Mutating a minibinder against a GreA/GreB C-terminal domain-containing protein

The target is the transcription elongation factor GreA/GreB C-terminal domain-containing protein from the Parcubacteria group.

Target sequence: MDNLKKSVVSAVIVEIELMISTAEKERQKAIEESQYHKGAMESCYDTFKEEAQYLMAAQDLRIRDLSGTVSALKVLLSKPIIQKERIEPSALVEIEDADNGTRSTYLILSEGGGISCSIDGRSVFTISVTSPLARVLIGLRSGGDVELNVGTTKKYFTVVSVS

Starting binder sequence: GLSETEAEILRDIQYEANKRYISKAKEFIKGASKKQKKLYVKAIKKILKDEPEFEEEIEKLLN

Here is the predicted structure of the unmutated complex.
């Protein structure tokens, strides 16, 4: 039983749901701001209404993406955790910086990278399978060596755990 | 507290996520008129206002 992985996935879901709620509030604010100018000149109202419609559409695109990620993570939670030796999509991976021993933890997702959360003082970040870090991690096992370009420097890590 | 290396990795991860959003926006506005694309660009710039490094990528949506 890997309770840490399920705790991480649950925490990511909560974080994404907060992001969805924020985006929904911003979407509603755009509607209300459009309606606030309704009493102005007709041409000014039409401009604000049109701009609000496109801001709503851009927020709707974000909300759909985030909601899809939540749905995928809920499916992951509903399944038994099967231990894998190789890093694959859905893996929870811990790596260690070769220079200073600092450990960092990543949840690899097909979509939905760039989300951070904290579990018992541990920072966890989501990365998409297309990110540079995920590309070098996929296929590796515990003990595997990682080389990653970070800014203008190369950094080296070791895979500490996979679950 | 993030180390400097962890902060750069997080920045790269967030950069990739924003690029994916912009890519999905490009598909969403495929076939829109030039005027409509300008309105979408304005909206996306507002959403990504704290990410000025994406301004060129967002402008490419007009193409």

All structures and binding outcomes here are computed predictions, and none has been measured.

The starting design is our first reference, the design to beat. Its Arg20 forms a salt bridge with target Glu111 and touches Ser128, while its Tyr21 hydrogen-bonds to the backbone of target Ala58 and rests against Leu61 and Arg62. May I ask whether R20Y/Y21R reduces the binder's hold? Yes, the predicted hold is reduced. The mutant cannot be placed reliably on the target, so its contacts are unknown. Losing either the salt bridge or the tyrosine's fit could be responsible.

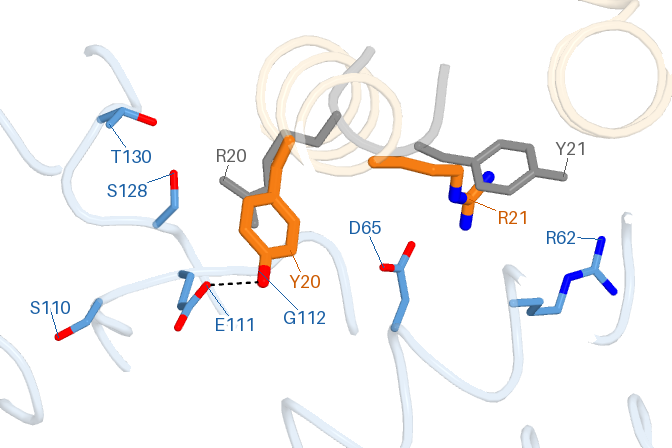
R20Y/Y21R near target Arg62, Asp65 and Glu111, with old side chains in gray, new ones in orange and target residues in blue. Each close-up shows one of several predicted models, with close polar atoms joined by dashes; the text goes by what most predictions agree on, which may be fewer bonds.

On the binder's second helix, Leu39 lies against target Glu50 and Tyr54, and Lys42 pairs with target Glu51. If L39V/K42E were made, would it lose grip? Yes, its grip is expected to loosen. Val39 touches target Glu51 and Tyr54, but Glu42 finds no lasting partner, and nearby packing against target Leu55 is reduced. An acid probably sits poorly beside Glu51, though either mutation could contribute.

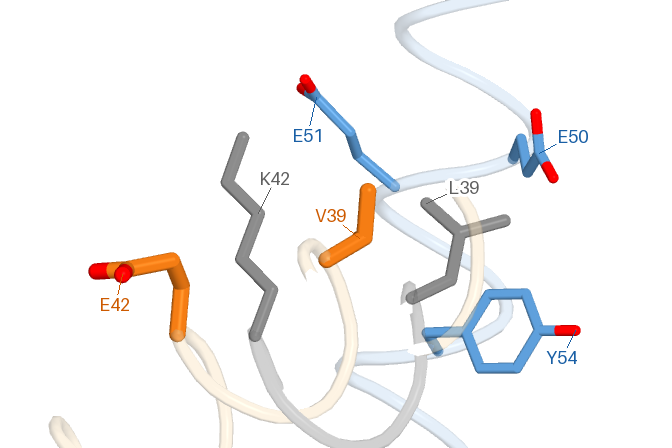
L39V/K42E with target Glu50, Glu51 and Tyr54.

Now take L39V alone, replacing the same leucine beside target Glu50 and Tyr54. Is binding preserved? No, predicted binding is reduced, even with Lys42 intact. Valine keeps those neighbors and adds target Glu51, but binder Lys24 and Tyr40 lose packing against target Asp65 and Ala57, respectively. Short and branched close to the backbone, valine may alter how the helix sits.

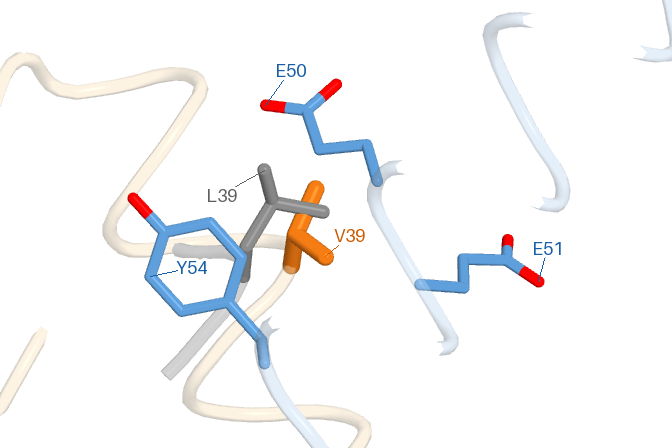
L39V with target Glu50, Glu51 and Tyr54.

R20I/A25F replaces the arginine paired with target Glu111 and an alanine that only grazes target Leu61. Which binds more tightly, mutant or reference? The mutant is predicted to, and it becomes the reference. Ile20 gives up the salt bridge and merely brushes target Ser128 and Thr130, while Phe25 settles against target Ala58 and Leu61. Covering that nonpolar patch is a plausible benefit, but neither mutation is tested alone.

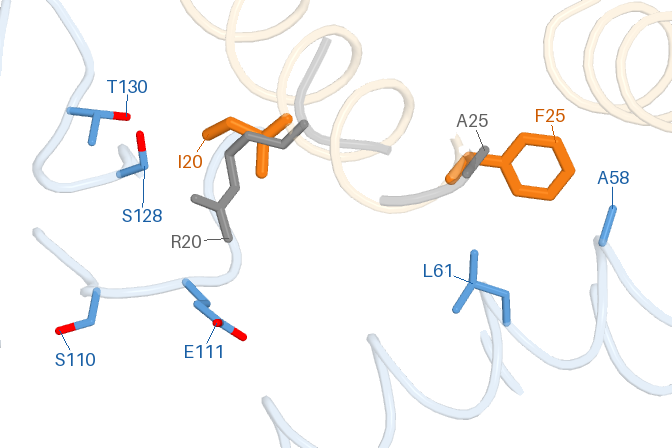
R20I/A25F with target Ala58, Leu61, Glu111, Ser128 and Thr130.

Binder Glu8 leans on target Val150, and Ile20 skims target Ser128 and Thr130. True or false: E8L/I20L would favor binding? False; predicted binding is about the same, and the reference stays. Leu8 still meets Val150, and Leu20 has no consistent contact. Extra hydrophobicity at position 8 seems to offer little.

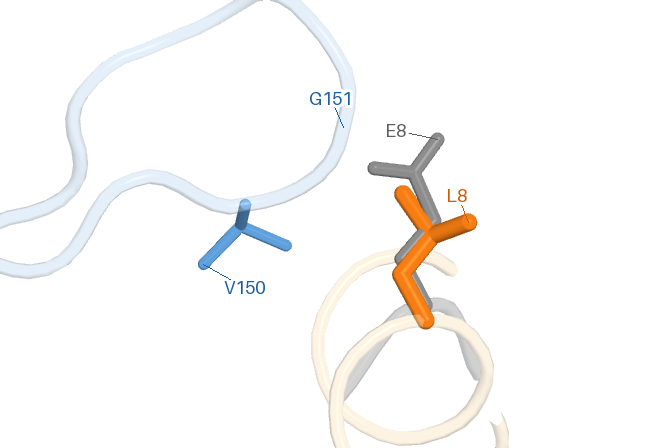
E8L with target Val150 and Gly151.

E8G/Y40F removes the side chain lying on target Val150 and takes the hydroxyl off Tyr40, which touches target Tyr54. Does this reduce the hold? Yes, the modelled hold is greatly reduced. Gly8 hardly reaches Val150, while Phe40 contacts target Tyr54 and Ala58. Flexible glycine may destabilize the first helix, or the hydroxyl may matter; the pair cannot tell us which.

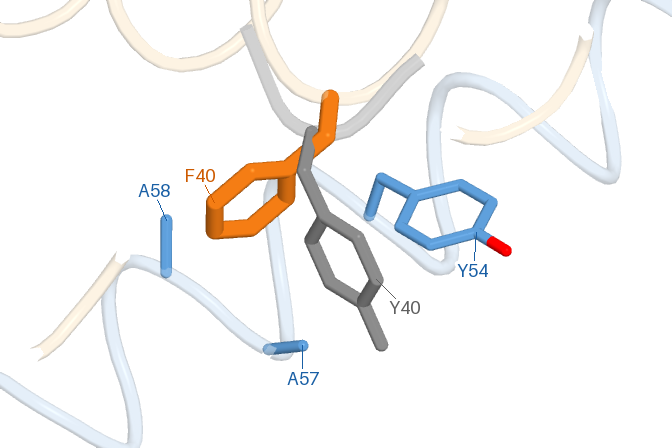
Y40F with target Tyr54, Ala57 and Ala58.

Binder Ile13 sits against target Tyr106 and Ile127, and Leu39 against target Glu50 and Tyr54. Would an I13Y/L39Y mutant lose grip? Yes, its predicted grip loosens sharply. Yet Tyr13 hydrogen-bonds to the target backbone at Gly112, Gly113 and Ser128, and Tyr39 adds target Glu51. Meanwhile binder Ile9 leaves target Phe157, and binder Gln36 loses its hydrogen bond to Tyr54. The added bulk may buy new contacts at the expense of the overall fit.

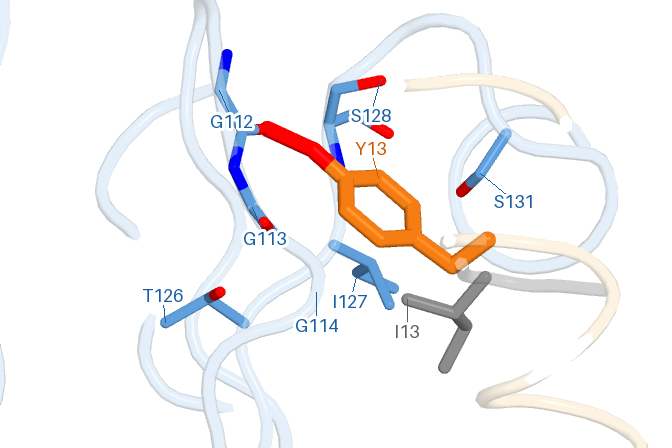
I13Y with target Gly112, Gly113, Gly114, Ile127 and Ser128.

L39F puts a ring in place of that leucine by target Glu50 and Tyr54, with no other change. Is binding preserved? Yes, it is essentially preserved in the prediction, and we keep Leu39. Phe39 retains both neighbors and adds target Glu51. Since a ring is tolerated here, suspicion for the previous mutant shifts toward Tyr13, although the hydroxyl of Tyr39 is not ruled out.

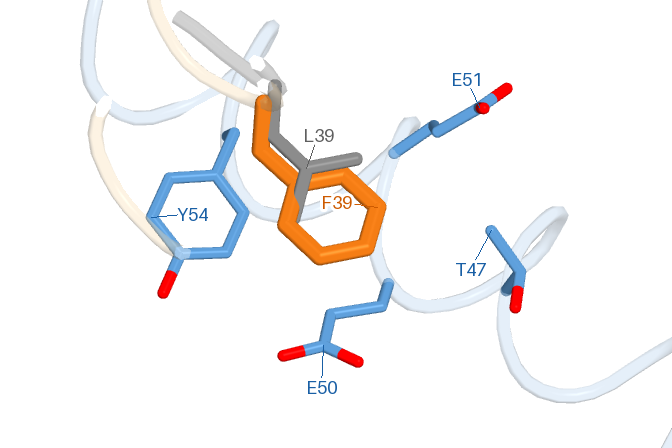
L39F with target Thr47, Glu50, Glu51 and Tyr54.

Y40I exchanges the binder ring resting on target Tyr54 for a branched aliphatic side chain. Which binds more tightly, this mutant or the reference? The reference does, by a wide computed margin. Ile40 still touches Tyr54, but binder Ile9 parts from target Leu148, and binder Ile47 from target Leu55. The shape of the tyrosine may help seat both helices.

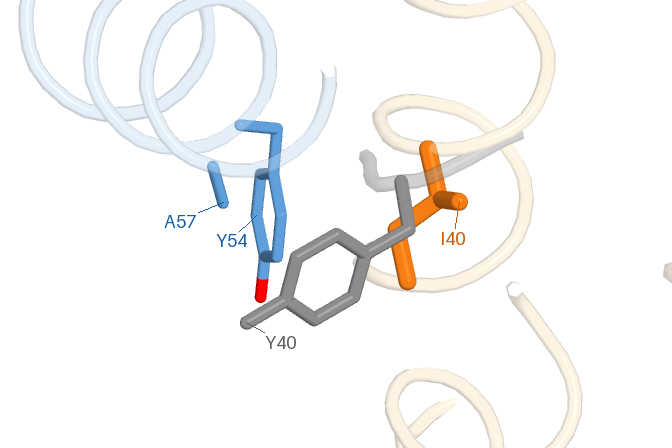
Y40I with target Tyr54 and Ala57.

Binder Ile47 lies among target Leu55, Ala58, Gln59 and Arg62. True or false: I47Q would favor binding? True, as predicted, and this mutant is the new reference. Gln47 stays against Ala58 and Gln59, hydrogen-bonding to Gln59 and to the backbone of Ala58. This partly polar site appears to suit an amide that can both pack and bond.

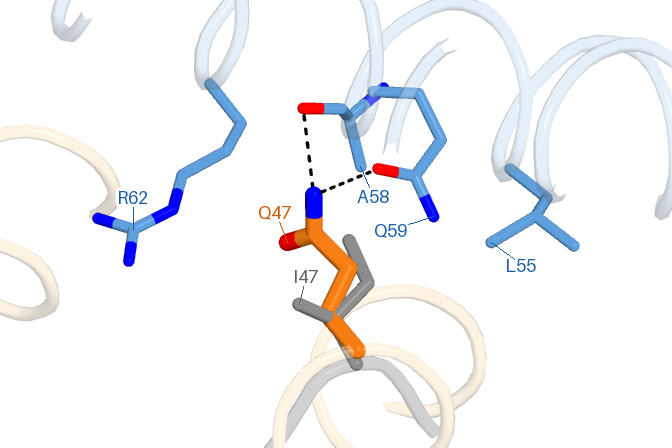
I47Q with target Leu55, Ala58, Gln59 and Arg62.

Binder Ala17 is only lightly in touch with target Gly113 and Gly114, as Ile20 is with target Ser128 and Thr130. Does A17E/I20R reduce the hold? No, the predicted hold is about the same, so the reference stands. Arg20 forms a salt bridge with target Asp65 but approaches the positive Arg62. Glu17 bonds to the backbone of target Gly113 but approaches the negative Asp65. Attraction and repulsion may cancel.

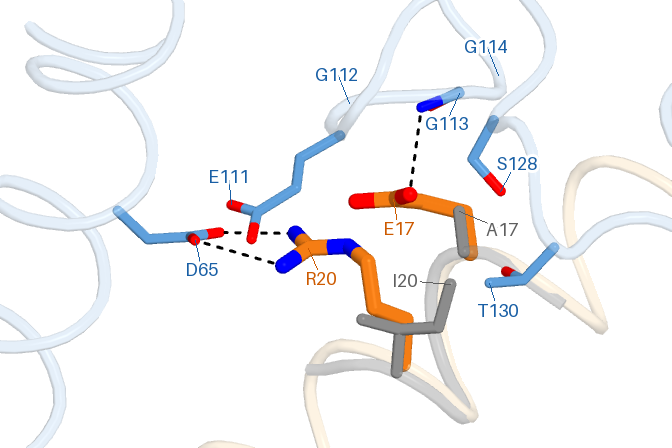
A17E/I20R with target Asp65, Glu111, Gly113 and Gly114.

E16P/Q47E changes a glutamate touching target Pro132 and the glutamine bonded to target Ala58 and Gln59. Would this mutant lose grip? Yes, it is predicted to lose a great deal. No trustworthy bound arrangement emerges, so we can reason only from chemistry. Proline tends to break a helix, and charged glutamate cannot donate hydrogen bonds as glutamine does.

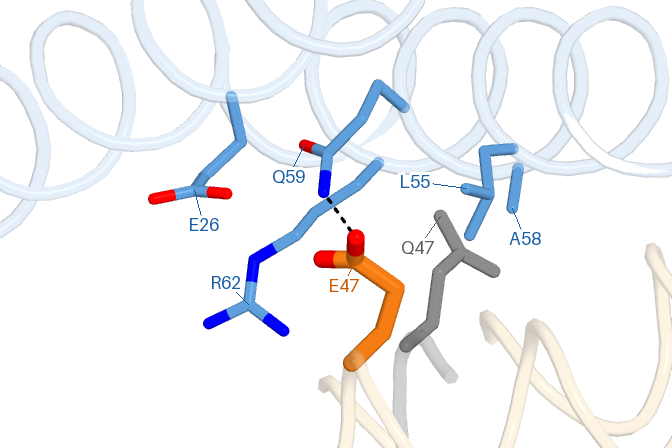
Q47E with target Glu26, Leu55, Ala58, Gln59 and Arg62.

Binder Ala43 sits against target Tyr54 and Leu55. Is binding preserved in A43L? No, modelled binding is much reduced. Leu43 touches the same residues, but binder Lys42 and Lys46 lose their packing against target Glu51 and Leu55, and Gln47 loses its bond to the target backbone. The larger side chain probably wedges the surfaces apart.

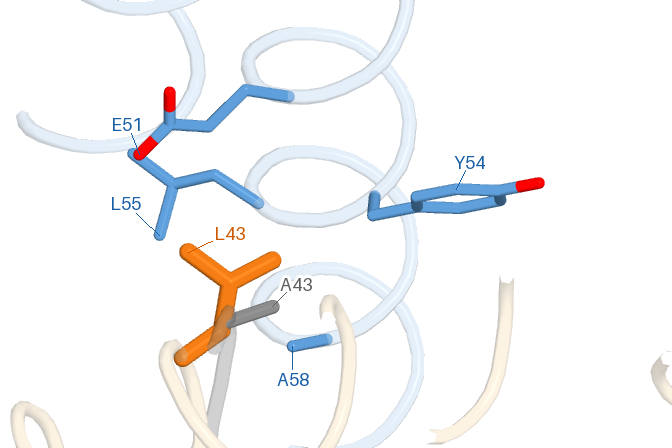
A43L with target Glu51, Tyr54, Leu55 and Ala58.

Binder Phe28 rests on target Leu61, while Gln36 both touches and hydrogen-bonds to target Tyr54. Which binds more tightly, F28L/Q36M or the reference? The prediction strongly favors the reference. Leu28 and Met36 keep the same partners, but the hydrogen bond is gone. That loss, the smaller surface at position 28, or both could explain the drop.

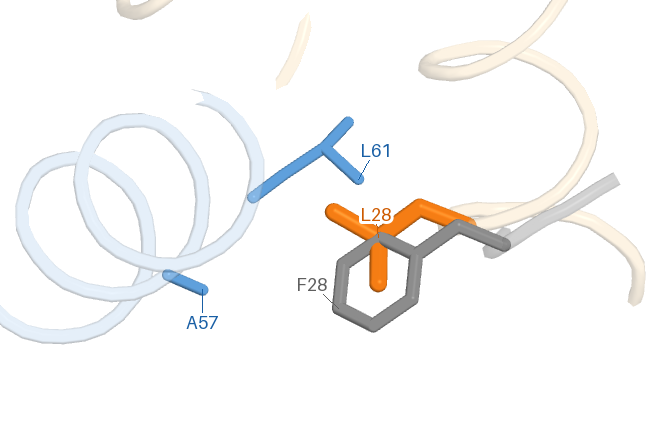
F28L with target Ala57 and Leu61.

I13A/I20R trims the isoleucine against target Tyr106 and Ile127 and replaces the one skimming target Ser128 and Thr130. True or false: this would favor binding? True; predicted binding improves, and the mutant becomes the reference. Ala13 keeps Ile127, and Arg20 regains the salt bridge to target Glu111. The first helix also trades contacts, gaining some with target Gly114, Phe125 and Leu133 and losing others with Val150 and Lys155. A small residue may let it settle while arginine supplies attraction, but their shares cannot be separated.

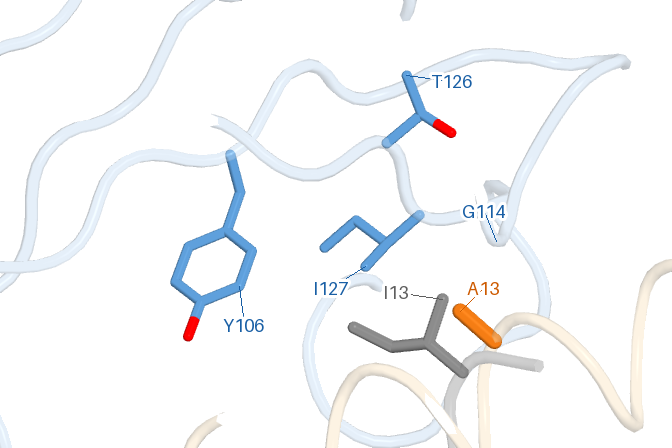
I13A with target Tyr106, Gly114, Thr126 and Ile127.

Binder Gln47 is still bonded to target Ala58 and Gln59. In this new setting, does going back with Q47I reduce the hold? Yes, the computed hold weakens. Ile47 reaches target Leu55 and Arg62 again, but its side chain cannot hydrogen-bond. With the swap tried in both directions, those bonds look more valuable than broader packing.

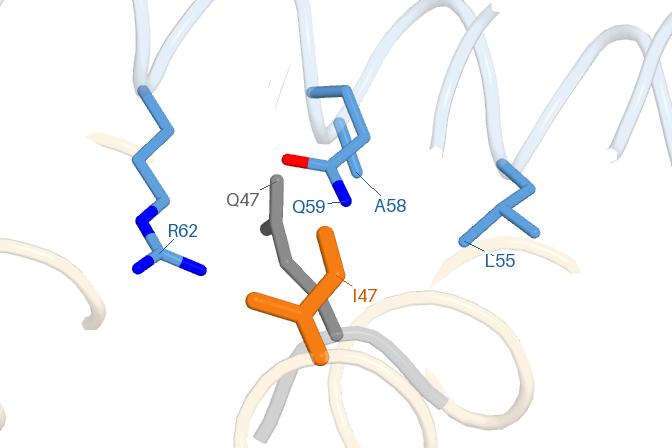
Q47I with target Leu55, Ala58, Gln59 and Arg62.

L39M/A43I alters the leucine on target Glu50 and Tyr54 and the alanine on target Tyr54 and Leu55. Would the binder lose grip? Yes, a looser grip is predicted. Met39 meets target Glu51 and Tyr54, and Ile43 keeps the alanine's neighbors. Binder Lys42 and Lys46 again lose packing, and Tyr21 loses its bond to target Ala58. The resemblance to A43L suggests crowding at position 43, though methionine may contribute.

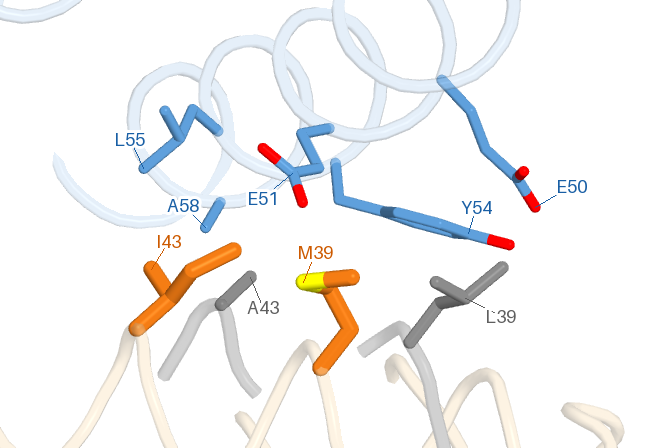
L39M/A43I with target Glu50, Glu51, Tyr54 and Leu55.

Binder Glu16 now hydrogen-bonds to target Thr130 and touches Ser131, while Lys46 lies on target Leu55. Is binding preserved in E16R/K46Y? It is predicted to be preserved and improved, making this mutant the reference. Arg16 lies along target Ser131 and Pro132. Tyr46 keeps Leu55 and hydrogen-bonds to target Glu26, and binder Arg20 adds a salt bridge to target Asp65. The tyrosine's reach and a more positive first helix may both help.

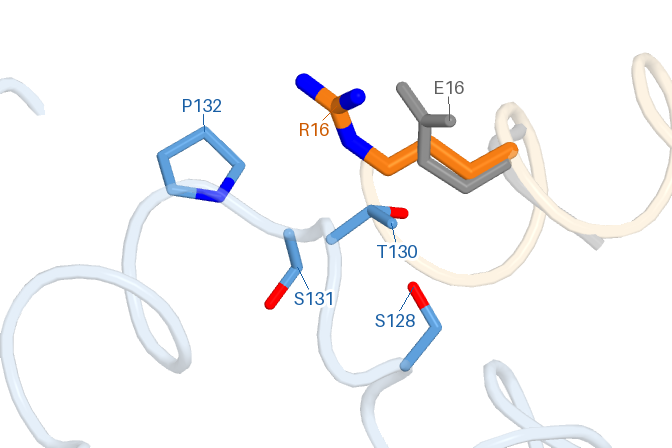
E16R with target Ser128, Thr130, Ser131 and Pro132.

That mutant is the best design overall, with a confidently modelled interface and far better predicted binding than the start. It carries I13A/E16R/A25F/K46Y/I47Q, with position 20 back at its original arginine.

Final binder sequence: GLSETEAEILRDAQYRANKRYISKFKEFIKGASKKQKKLYVKAIKYQLKDEPEFEEEIEKLLN

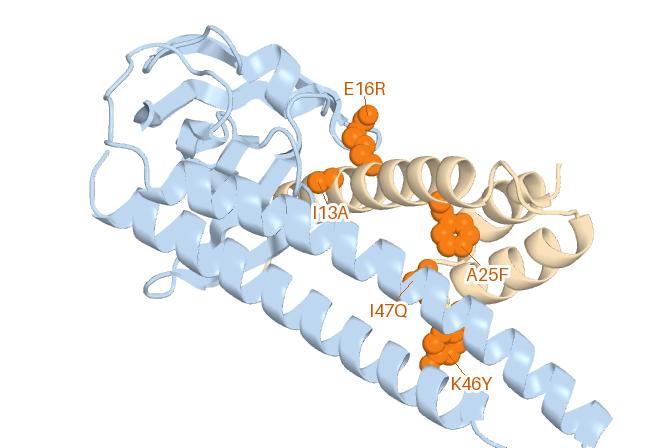
The whole final complex, with the target in pale blue, the binder in pale orange and side chains that differ from the start as orange spheres.

So what does this target want? Along its helix from Glu50 to Asp65, the predictions favor close packing supported by hydrogen bonds. The clearest evidence is for binder Tyr40 against target Tyr54, a small Ala43, and the amide of Gln47 at target Ala58 and Gln59, with leucine or phenylalanine at position 39. Paired mutations suggest, less firmly, aromatic residues at binder positions 21, 25 and 28 around target Leu61, Gln36 at target Tyr54, Lys42 at target Glu51, and Tyr46 reaching target Glu26.

Elsewhere on the binder's first helix, again judging from pairs, the predictions favor a small Ala13 against target Ile127, Arg16 beside target Pro132, and Arg20 near target Asp65 and Glu111. They disfavor valine at binder position 39, isoleucine at 40 or 47, and bulk at 43, and probably also bulk at 13, an acid at 42, and glycine or proline within the first helix. Added contacts appear to help only when the rest of the interface stays well seated.